# Nanobody changes against a DUF1257 protein

The site on this DUF1257 domain-containing protein from Fundidesulfovibrio soli is mostly loop, with aromatic and aliphatic side chains lying among charged and polar ones. A binder has to cover the greasy parts while leaving nearby polar groups with hydrogen-bond partners. All structures and outcomes here are computed, and none is measured in an assay.

Target sequence: MSHVSKIEITINDIVCLKQACQRLGFEFRENQRSYIWYGRLVSPDRYPLPEGITQQDLGKCHHAIHIPNASYEIGVVQQGTKFLLLADFWDTSLKNAIGDGGGKLKQAYGAERTIQEARRRNYRVIEKKTASGIRLILTA

Starting nanobody (VHH) sequence: EVQLVESGGGQVETGGSLRLSCQASGSISSLDAMAWFRQRPGKEREFVATIRIDGDRTTYGSSVKGRFTISRDNAKSTVYLQMNSLKPEDTAVYYCYAQKGSYHSWGQGTQVTVSS

Predicted starting complex, target first:
């Protein structure tokens, strides 16, 4: 059974998404036009498809993310200047790897965006790992 | 739309080998991917191996990497899973899977039992 949902994050920088994948040990499969998912919706009236996604869109993508030990892939779908991430959160191994609602992936992407912007402004960036995540220290 | 029929399951001792076959009802050359999944007792159905049809890229689950090999024969419309160095933990129903865009097919499954 499957329940594909979008990860609630605005992705407008594919390079930072690739870097986030590298940080987490995921493989970004550039130009892979389909992603492995269960292939059958369960109770679409109860578990509606993400906004802007029809049933015929499921399994199609512009890129995919492979997660070691997960059963299914994450679909990366370009929508204009943004990218939509589609994931099956009923896959326990995928959910554990990216966190509830994709929280670990969101944090990694946010960190890469902050690092990229800080370096563009000529800050030196020192990364500290903490119990709650990642702390970035910027020095001019 | 594509029908998949698995074969080659059975009982084997720890350390043994089996080769699973999955025959598709039509040409596999136009599919995006074919894959093997398994469902171990009391567990969710899990990914075992996939082969992309558009370039033969293969991907394996970490618990089977180095022991299992997925391959295909387009002329026979068949995908294989060669399973070596089998362990009791590999005991499961193995399912064949095929994908083309939003369309997918699952086989009925074949039982593999690995005894001590």
């Amino acid at each position: 059974m499957s329940h594909v949902s979008k990860i609630e994050i605005t992705i407008n920088d594919i390079v930072c998404l690739k870097q986030a994948c590298q940080r987490l040990g995921f493989e970004f499969r550039e130009n892979q036009r389909s992603y492995i998912w269960y292939g059958r919706l369960v109770s679409p009236d109860r578990y509606p498809l993400p906004e802007g996604i029809t049933q015929q869109d499921l399994g199609k993508c512009h890129h995919a993310i492979h997660i070691p030990n997960a059963s299914y892939e994450i679909g990366v779908v370009q929508q204009g200047t943004k990218f939509l991430l589609l994931a099956d959160f009923w896959d326990t191994s995928l959910k554990n790897a990216i966190g509830d609602g994709g929280g670990k992936l969101k944090q990694a992407y946010g960190a890469e965006r902050t690092i990229q912007e800080a370096r563009r402004r000529n800050y030196r960036v020192i990364e500290k790992k903490t119990a709650s995540g990642i702390r970035l220290i910027l020095t001019a | 739309e594509v029908q998949l029929v698995e074969s080659g399951g059975g009982q084997v001792e720890t350390g043994g080998s089996l080769r699973l076959s999955c025959q598709a009802s039509g040409s596999i050359s136009s599919l995006d991917a074919m894959a093997w999944f398994r469902q171990r007792p009391g567990k969710e159905r899990e990914f075992v191996a996939t082969i992309r049809i558009d370039g033969d890229r293969t991907t394996y689950g970490s618990s089977v990497k180095g022991r299992f090999t997925i391959s295909r024969d387009n002329a026979k419309s068949t995908v294989y899973l060669q399973m070596n160095s089998l362990k009791p933990e590999d005991t499961a129903v193995y399912y064949c899977y095929a994908q083309k865009g939003s369309y997918h097919s699952w086989g009925q499954g074949t039982q593999v039992t690995v005894s001590s």

Numbering runs sequentially along each chain, without an antibody scheme. Changes always refer to the binder, and target residues are marked as such. Each mutant is built on and compared with the working design, the best so far, which is initially the starting nanobody.

## T50G, R57T and S102Y

Following T50G, R57T and S102Y, the complex is predicted to be much less stable. In the working design, T50 in CDR2 grazes target I36, R57 in CDR2 packs on target R29 and hydrogen-bonds to target Q32, and S102 in CDR3 rests against target Q56. Shortening the first two may remove support, while tyrosine needs extra room. The mutant has no reliable pose to check this against and is dropped.

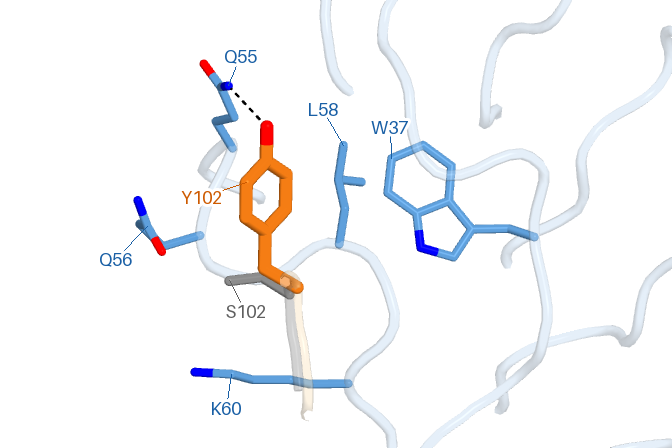
S102Y near target W37, Q55, Q56, L58 and K60, with the old side chain gray, the new one orange and target residues blue. Dashes in these pictures mark polar contacts in a single prediction; the text follows the consensus of the predictions, so the two can differ.

## R52Y and I53F

Mutant R52Y/I53F has sharply diminished predicted binding. Both positions lie in CDR2, where R52 packs on target Q32 and hydrogen-bonds to target S34, and I53 makes no lasting contact. Tyrosine replaces a flexible cation with a neutral ring, but no dependable pose emerges, so contacts cannot explain the loss. The working design stays.

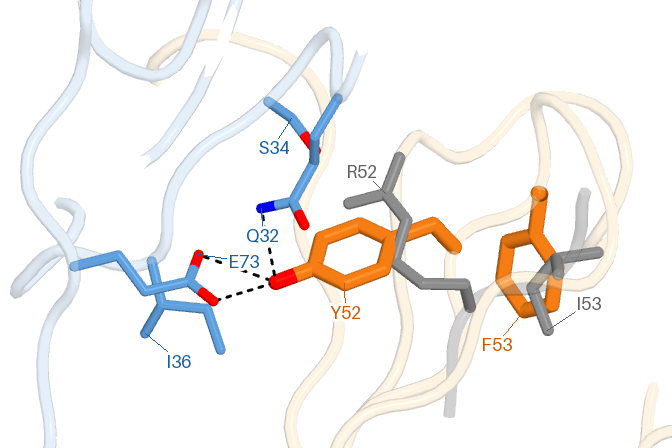
R52Y and I53F with target Q32, S34, I36 and E73.

## R52P, Y97N and S102K

Predicted binding with R52P, Y97N and S102K worsens greatly. Proline cannot reproduce the R52 hydrogen bond to target S34, and lysine puts a long cation at position 102. In CDR3, asparagine removes the Y97 ring, which packs on target I36 and hydrogen-bonds to the backbone of target W37. Any of these could matter, since the mutant's placement is unresolved. None is kept.

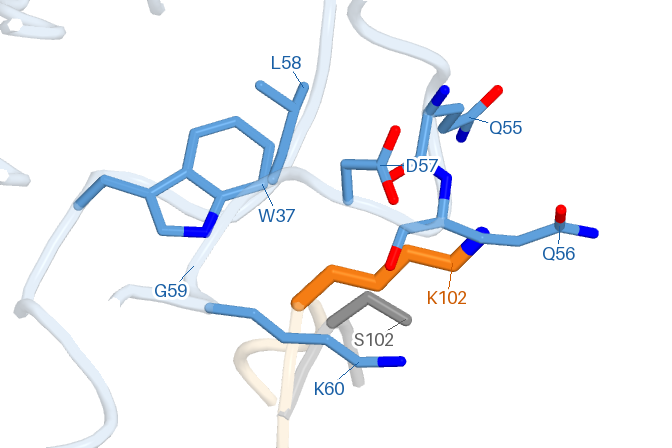
S102K laid onto the earlier design's pose, near target W37, Q56, L58 and K60.

## D32W, R57K and S102P

As far as binding the target goes, D32W with R57K and S102P is predicted to be highly detrimental. D32 in CDR1 packs on target S34, where tryptophan may be too large. Lysine keeps the charge of R57 with fewer hydrogen-bond donors, and proline constrains CDR3. Without a trustworthy pose these remain possibilities, and the mutant is set aside.

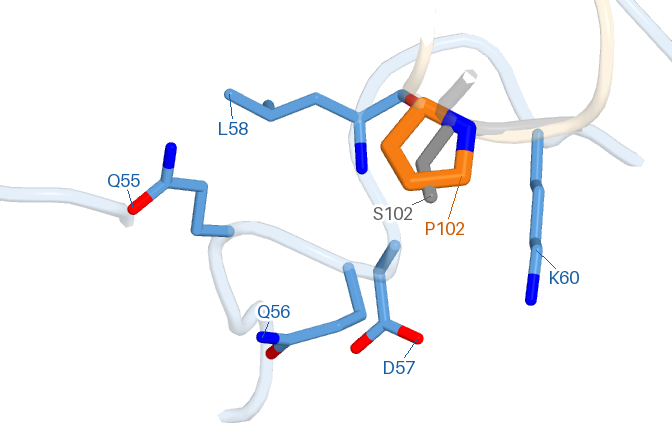
S102P near target Q55, Q56, L58 and K60.

## R52H, D54T and S102G

Should R52H, D54T and S102G be made, recognition of the target is expected to deteriorate. Histidine may not reach target Q32 and S34 as R52 does, and glycine removes the side chain that meets target Q56. D54 in CDR2 has no regular contact to lose. The new contacts cannot be modelled with confidence, and the working design stands.

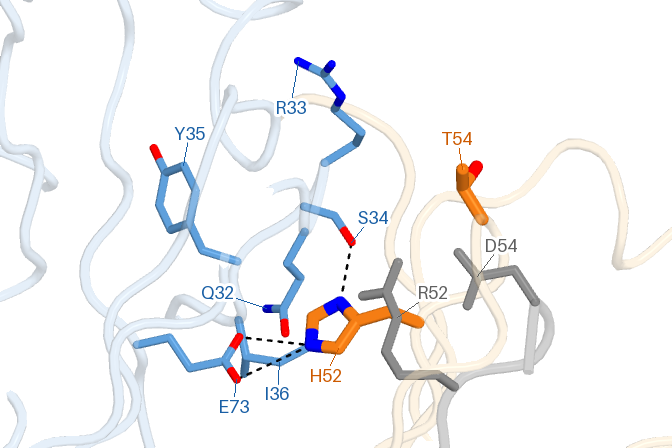
R52H and D54T with target Q32, S34, I36 and E73.

## R57A and S102P

Following R57A and S102P, the modelled complex is far less stable and has no well-defined pose. Alanine removes the like-charge pairing of R57 with target R29, but also its packing there and its hydrogen bond to target Q32. Relieving the repulsion is apparently not enough, although proline at 102 could mask a benefit. Both changes are discarded.

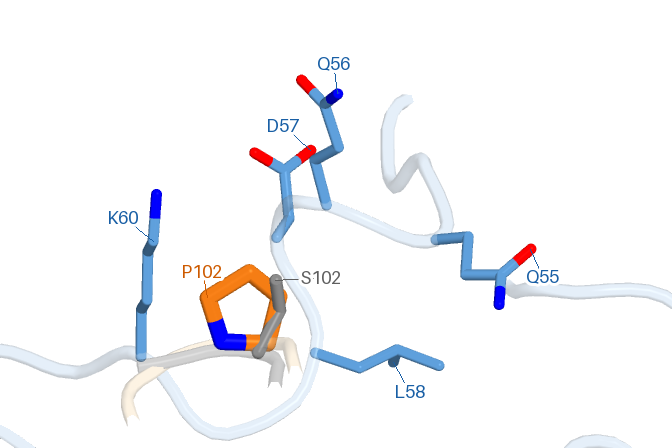
S102P beside target Q55, Q56, D57 and L58.

## D32L and R57Y

Mutant D32L/R57Y shows greatly diminished binding in the prediction. Leucine puts a hydrocarbon where D32 meets polar target S34. Tyrosine could in principle stack on target R29 without the repulsion R57 faces, but no credible pose supports that. Neither change is carried forward.

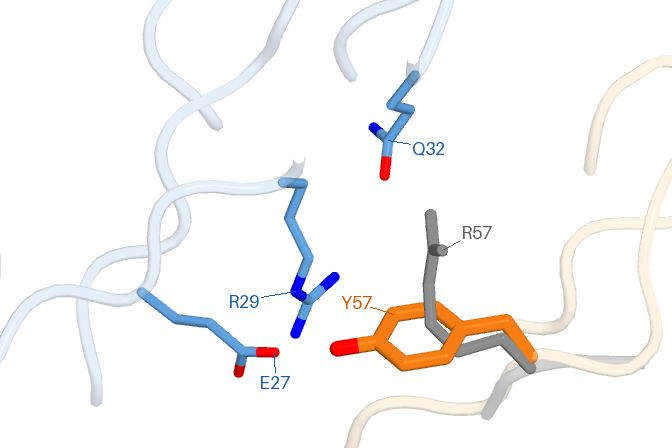
R57Y laid onto the earlier design's pose, with target E27, R29 and Q32.

## R52Y, I53F and H104V

Predicted binding with R52Y, I53F and H104V improves greatly, and this becomes the working design. Y52 gives up the hydrogen bond to target S34, keeps packing on target Q32, reaches target I36 and hydrogen-bonds to target R29 and E73. F53 still makes no lasting contact.

In CDR3, H104 packs on target G39 and hydrogen-bonds to its backbone, whereas V104 packs on both target W37 and G39. Binder S102 gains a backbone-to-backbone hydrogen bond with target L58, and binder Q99 trades its bond to target S34 for one to the backbone of target G59.

R52Y and I53F fare badly by themselves, so H104V makes the difference in this background. A compact hydrophobe may let CDR3 settle against target W37. Whether valine would help without the CDR2 changes is untested.

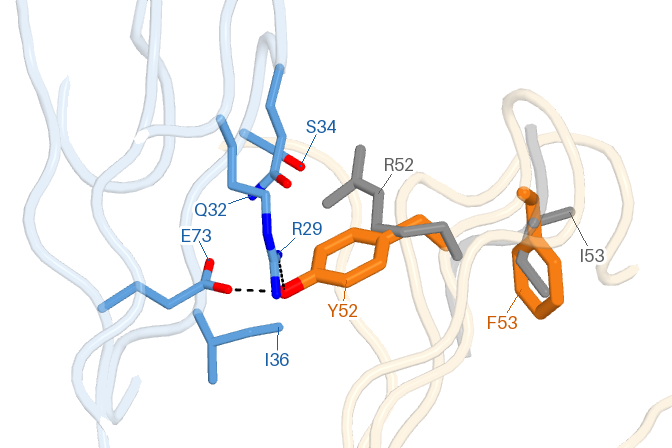
R52Y and I53F with target R29, Q32, S34, I36 and E73.

## T59S, S102I and Y103F

For target binding, T59S with S102I and Y103F is predicted to be strongly detrimental. In CDR2, S59 keeps the threonine's hydrogen bond to target R29 but loses its packing on target H66. I102 retains the backbone bond to target L58 and packs on target W37, Q55 and L58 instead of Q56. Next to it, F103 loses the tyrosine's faint contact with target Q56. The added hydrophobic packing does not secure a gain, and the contacts single out no cause. The working design stays.

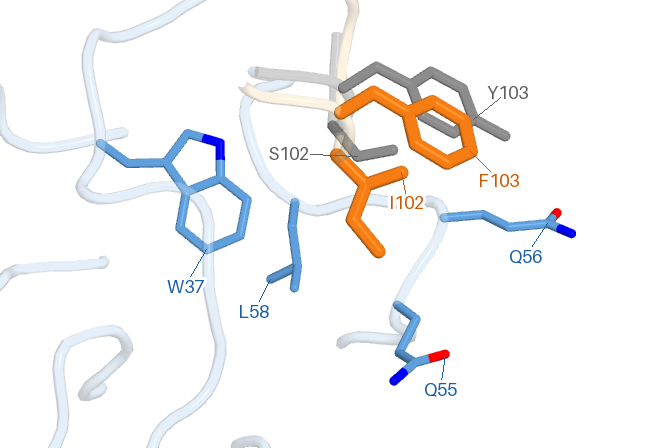
S102I and Y103F with target W37, Q55, Q56 and L58.

## Y97N and G101K

Should Y97N and G101K be made, predicted recognition deteriorates severely. Asparagine may be too short to reach the backbone of target W37 as Y97 does. G101 in CDR3 skims target W37, L58, G59 and K60, so lysine could bring crowding and repulsion. No reliable pose separates these explanations, and the pair is dropped.

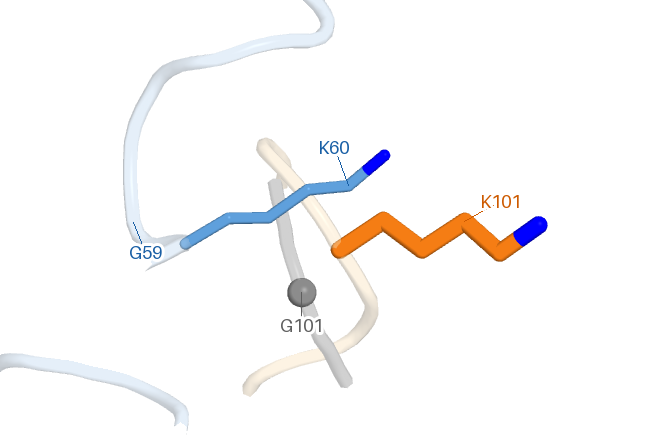
G101K near target G59 and K60.

## T50E and V104I

Following T50E and V104I, the complex is computed to be much less stable. T50 now packs on target I36, a poor neighbour for a carboxylate. Isoleucine enlarges the valine lying against target W37 and G39. The charge seems the likelier problem, but the pose is uncertain and neither change is tested alone. Neither is kept.

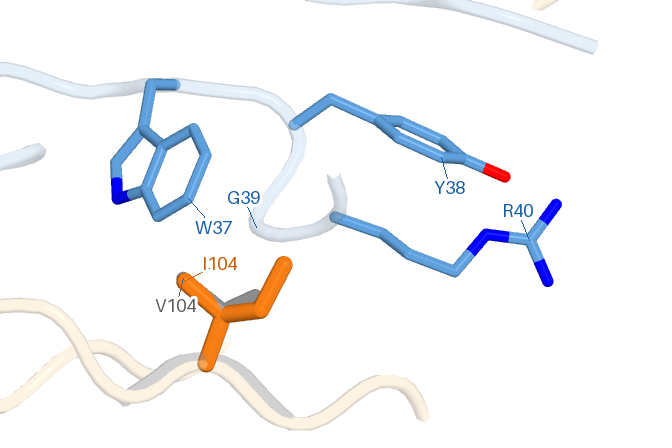
V104I laid onto the earlier design's pose, with target W37, Y38, G39 and R40.

## T50I, T59S and G101D

Mutant T50I/T59S/G101D has diminished predicted binding. I50 packs on target I36 as threonine does, S59 hydrogen-bonds to target R29 and H66, and D101 only brushes target L58, G59 and K60, with no salt bridge. Binder F47 gains packing on target I36 and a backbone bond to target S71. However, Y52 leaves target I36 while gaining a bond to target Q32, and S102 loses its backbone bond to target L58. Those losses may outweigh the gains. The working design is retained.

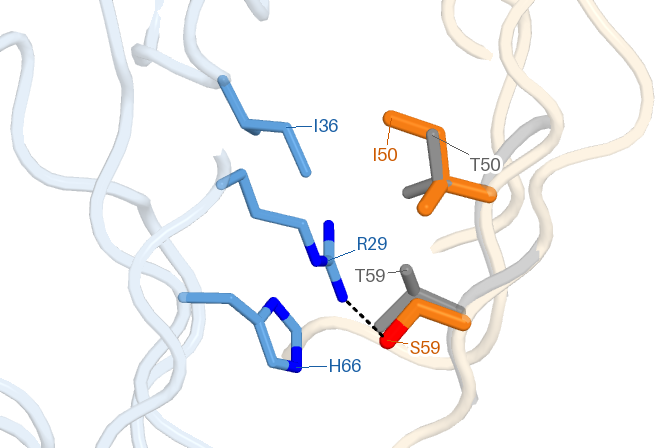
T59S and T50I with target R29, I36 and H66.

## D32R and R57K

Binding with D32R and R57K worsens greatly in the model. R32 hydrogen-bonds to target S34 and the backbone of target R33, while K57 packs on target R29 but loses the arginine's bond to target Q32. Binder Y52 picks up a bond to target Q32, and F47 one to target S71. Meanwhile, Q99 and S102 lose their bonds to the backbone of target G59 and L58. The new bonds may come at the cost of CDR3's fit, and the mutant is set aside.

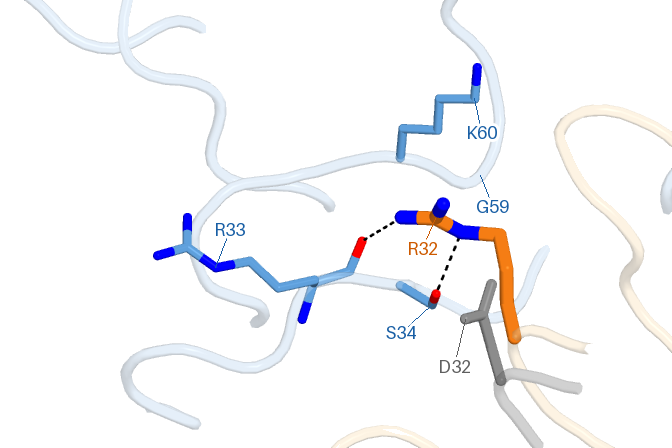
D32R with target R33, S34, G59 and K60.

## T50E, Y97S and S102D

As far as binding goes, T50E with Y97S and S102D is expected to be very detrimental. Glutamate again puts charge where T50 meets target I36, serine lacks the reach of Y97 toward target W37, and aspartate adds charge where S102 pairs with target L58. With no convincing pose, the blame cannot be divided. The working design stays.

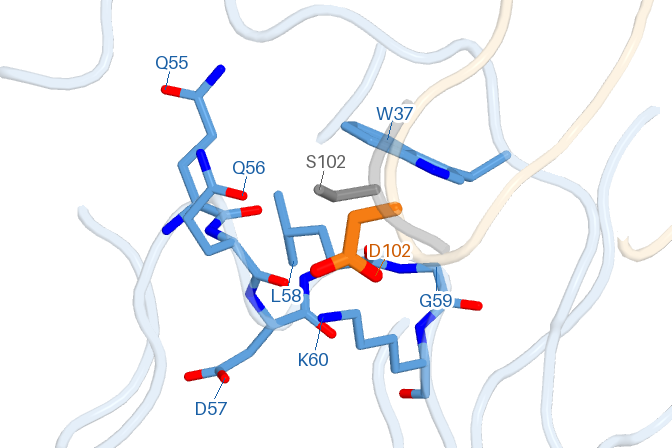
S102D laid onto the earlier design's pose, near target W37, Q56, D57 and L58.

## T50S and Y97R

Should T50S and Y97R be made, recognition is predicted to improve, and both are carried forward. S50 only grazes target I36. R97 also gives up packing there but keeps the hydrogen bond to the backbone of target W37, suggesting that a long donor matters more than a ring. Binder F47 gains a backbone bond to target S71, and R57 gains packing on target R29 and a bond to the backbone of target E30. Binder W106 loses its hold on target Y38. The gain may reflect this wider adjustment, and neither change can be credited alone.

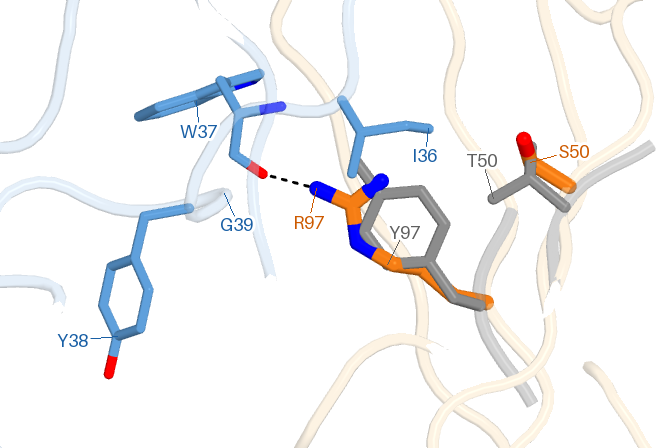
Y97R and T50S with target I36, W37, Y38 and G39.

## What this target wants

The best design carries T50S, R52Y, I53F, Y97R and H104V. It is predicted to bind far better than the start, with a confidently modelled interface.

Final sequence: EVQLVESGGGQVETGGSLRLSCQASGSISSLDAMAWFRQRPGKEREFVASIYFDGDRTTYGSSVKGRFTISRDNAKSTVYLQMNSLKPEDTAVYYCRAQKGSYVSWGQGTQVTVSS

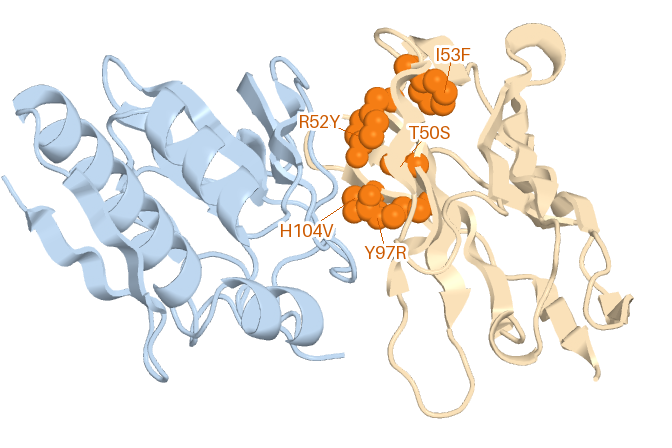
The whole final complex, with the target pale blue, the binder pale orange and side chains that differ from the start as orange spheres.

In CDR3, the predictions favor a compact hydrophobe at 104 against target W37 and G39, and a long donor at 97 for the backbone of target W37. They also favor keeping Q99 for the backbone of target Y35, glycine at 101, and serine at 102, whose backbone pairs with target L58.

In CDR2, tyrosine at 52 spans target Q32, I36 and E73, but is favored only alongside V104. A small neutral residue suits 50, and R57 and T59 are worth keeping against target R29 despite the arginines' like charges. The framework contributes F37 against target I36, S71 and Y72, F47 against target H66 and S71, and S62 for target N69.

The predictions disfavor mutants with glutamate at 50, short side chains at 97, charge at 101, or replacements for D32, R57, T59 or S102. All of these come from combined changes, so they are cautions about each position rather than isolated effects.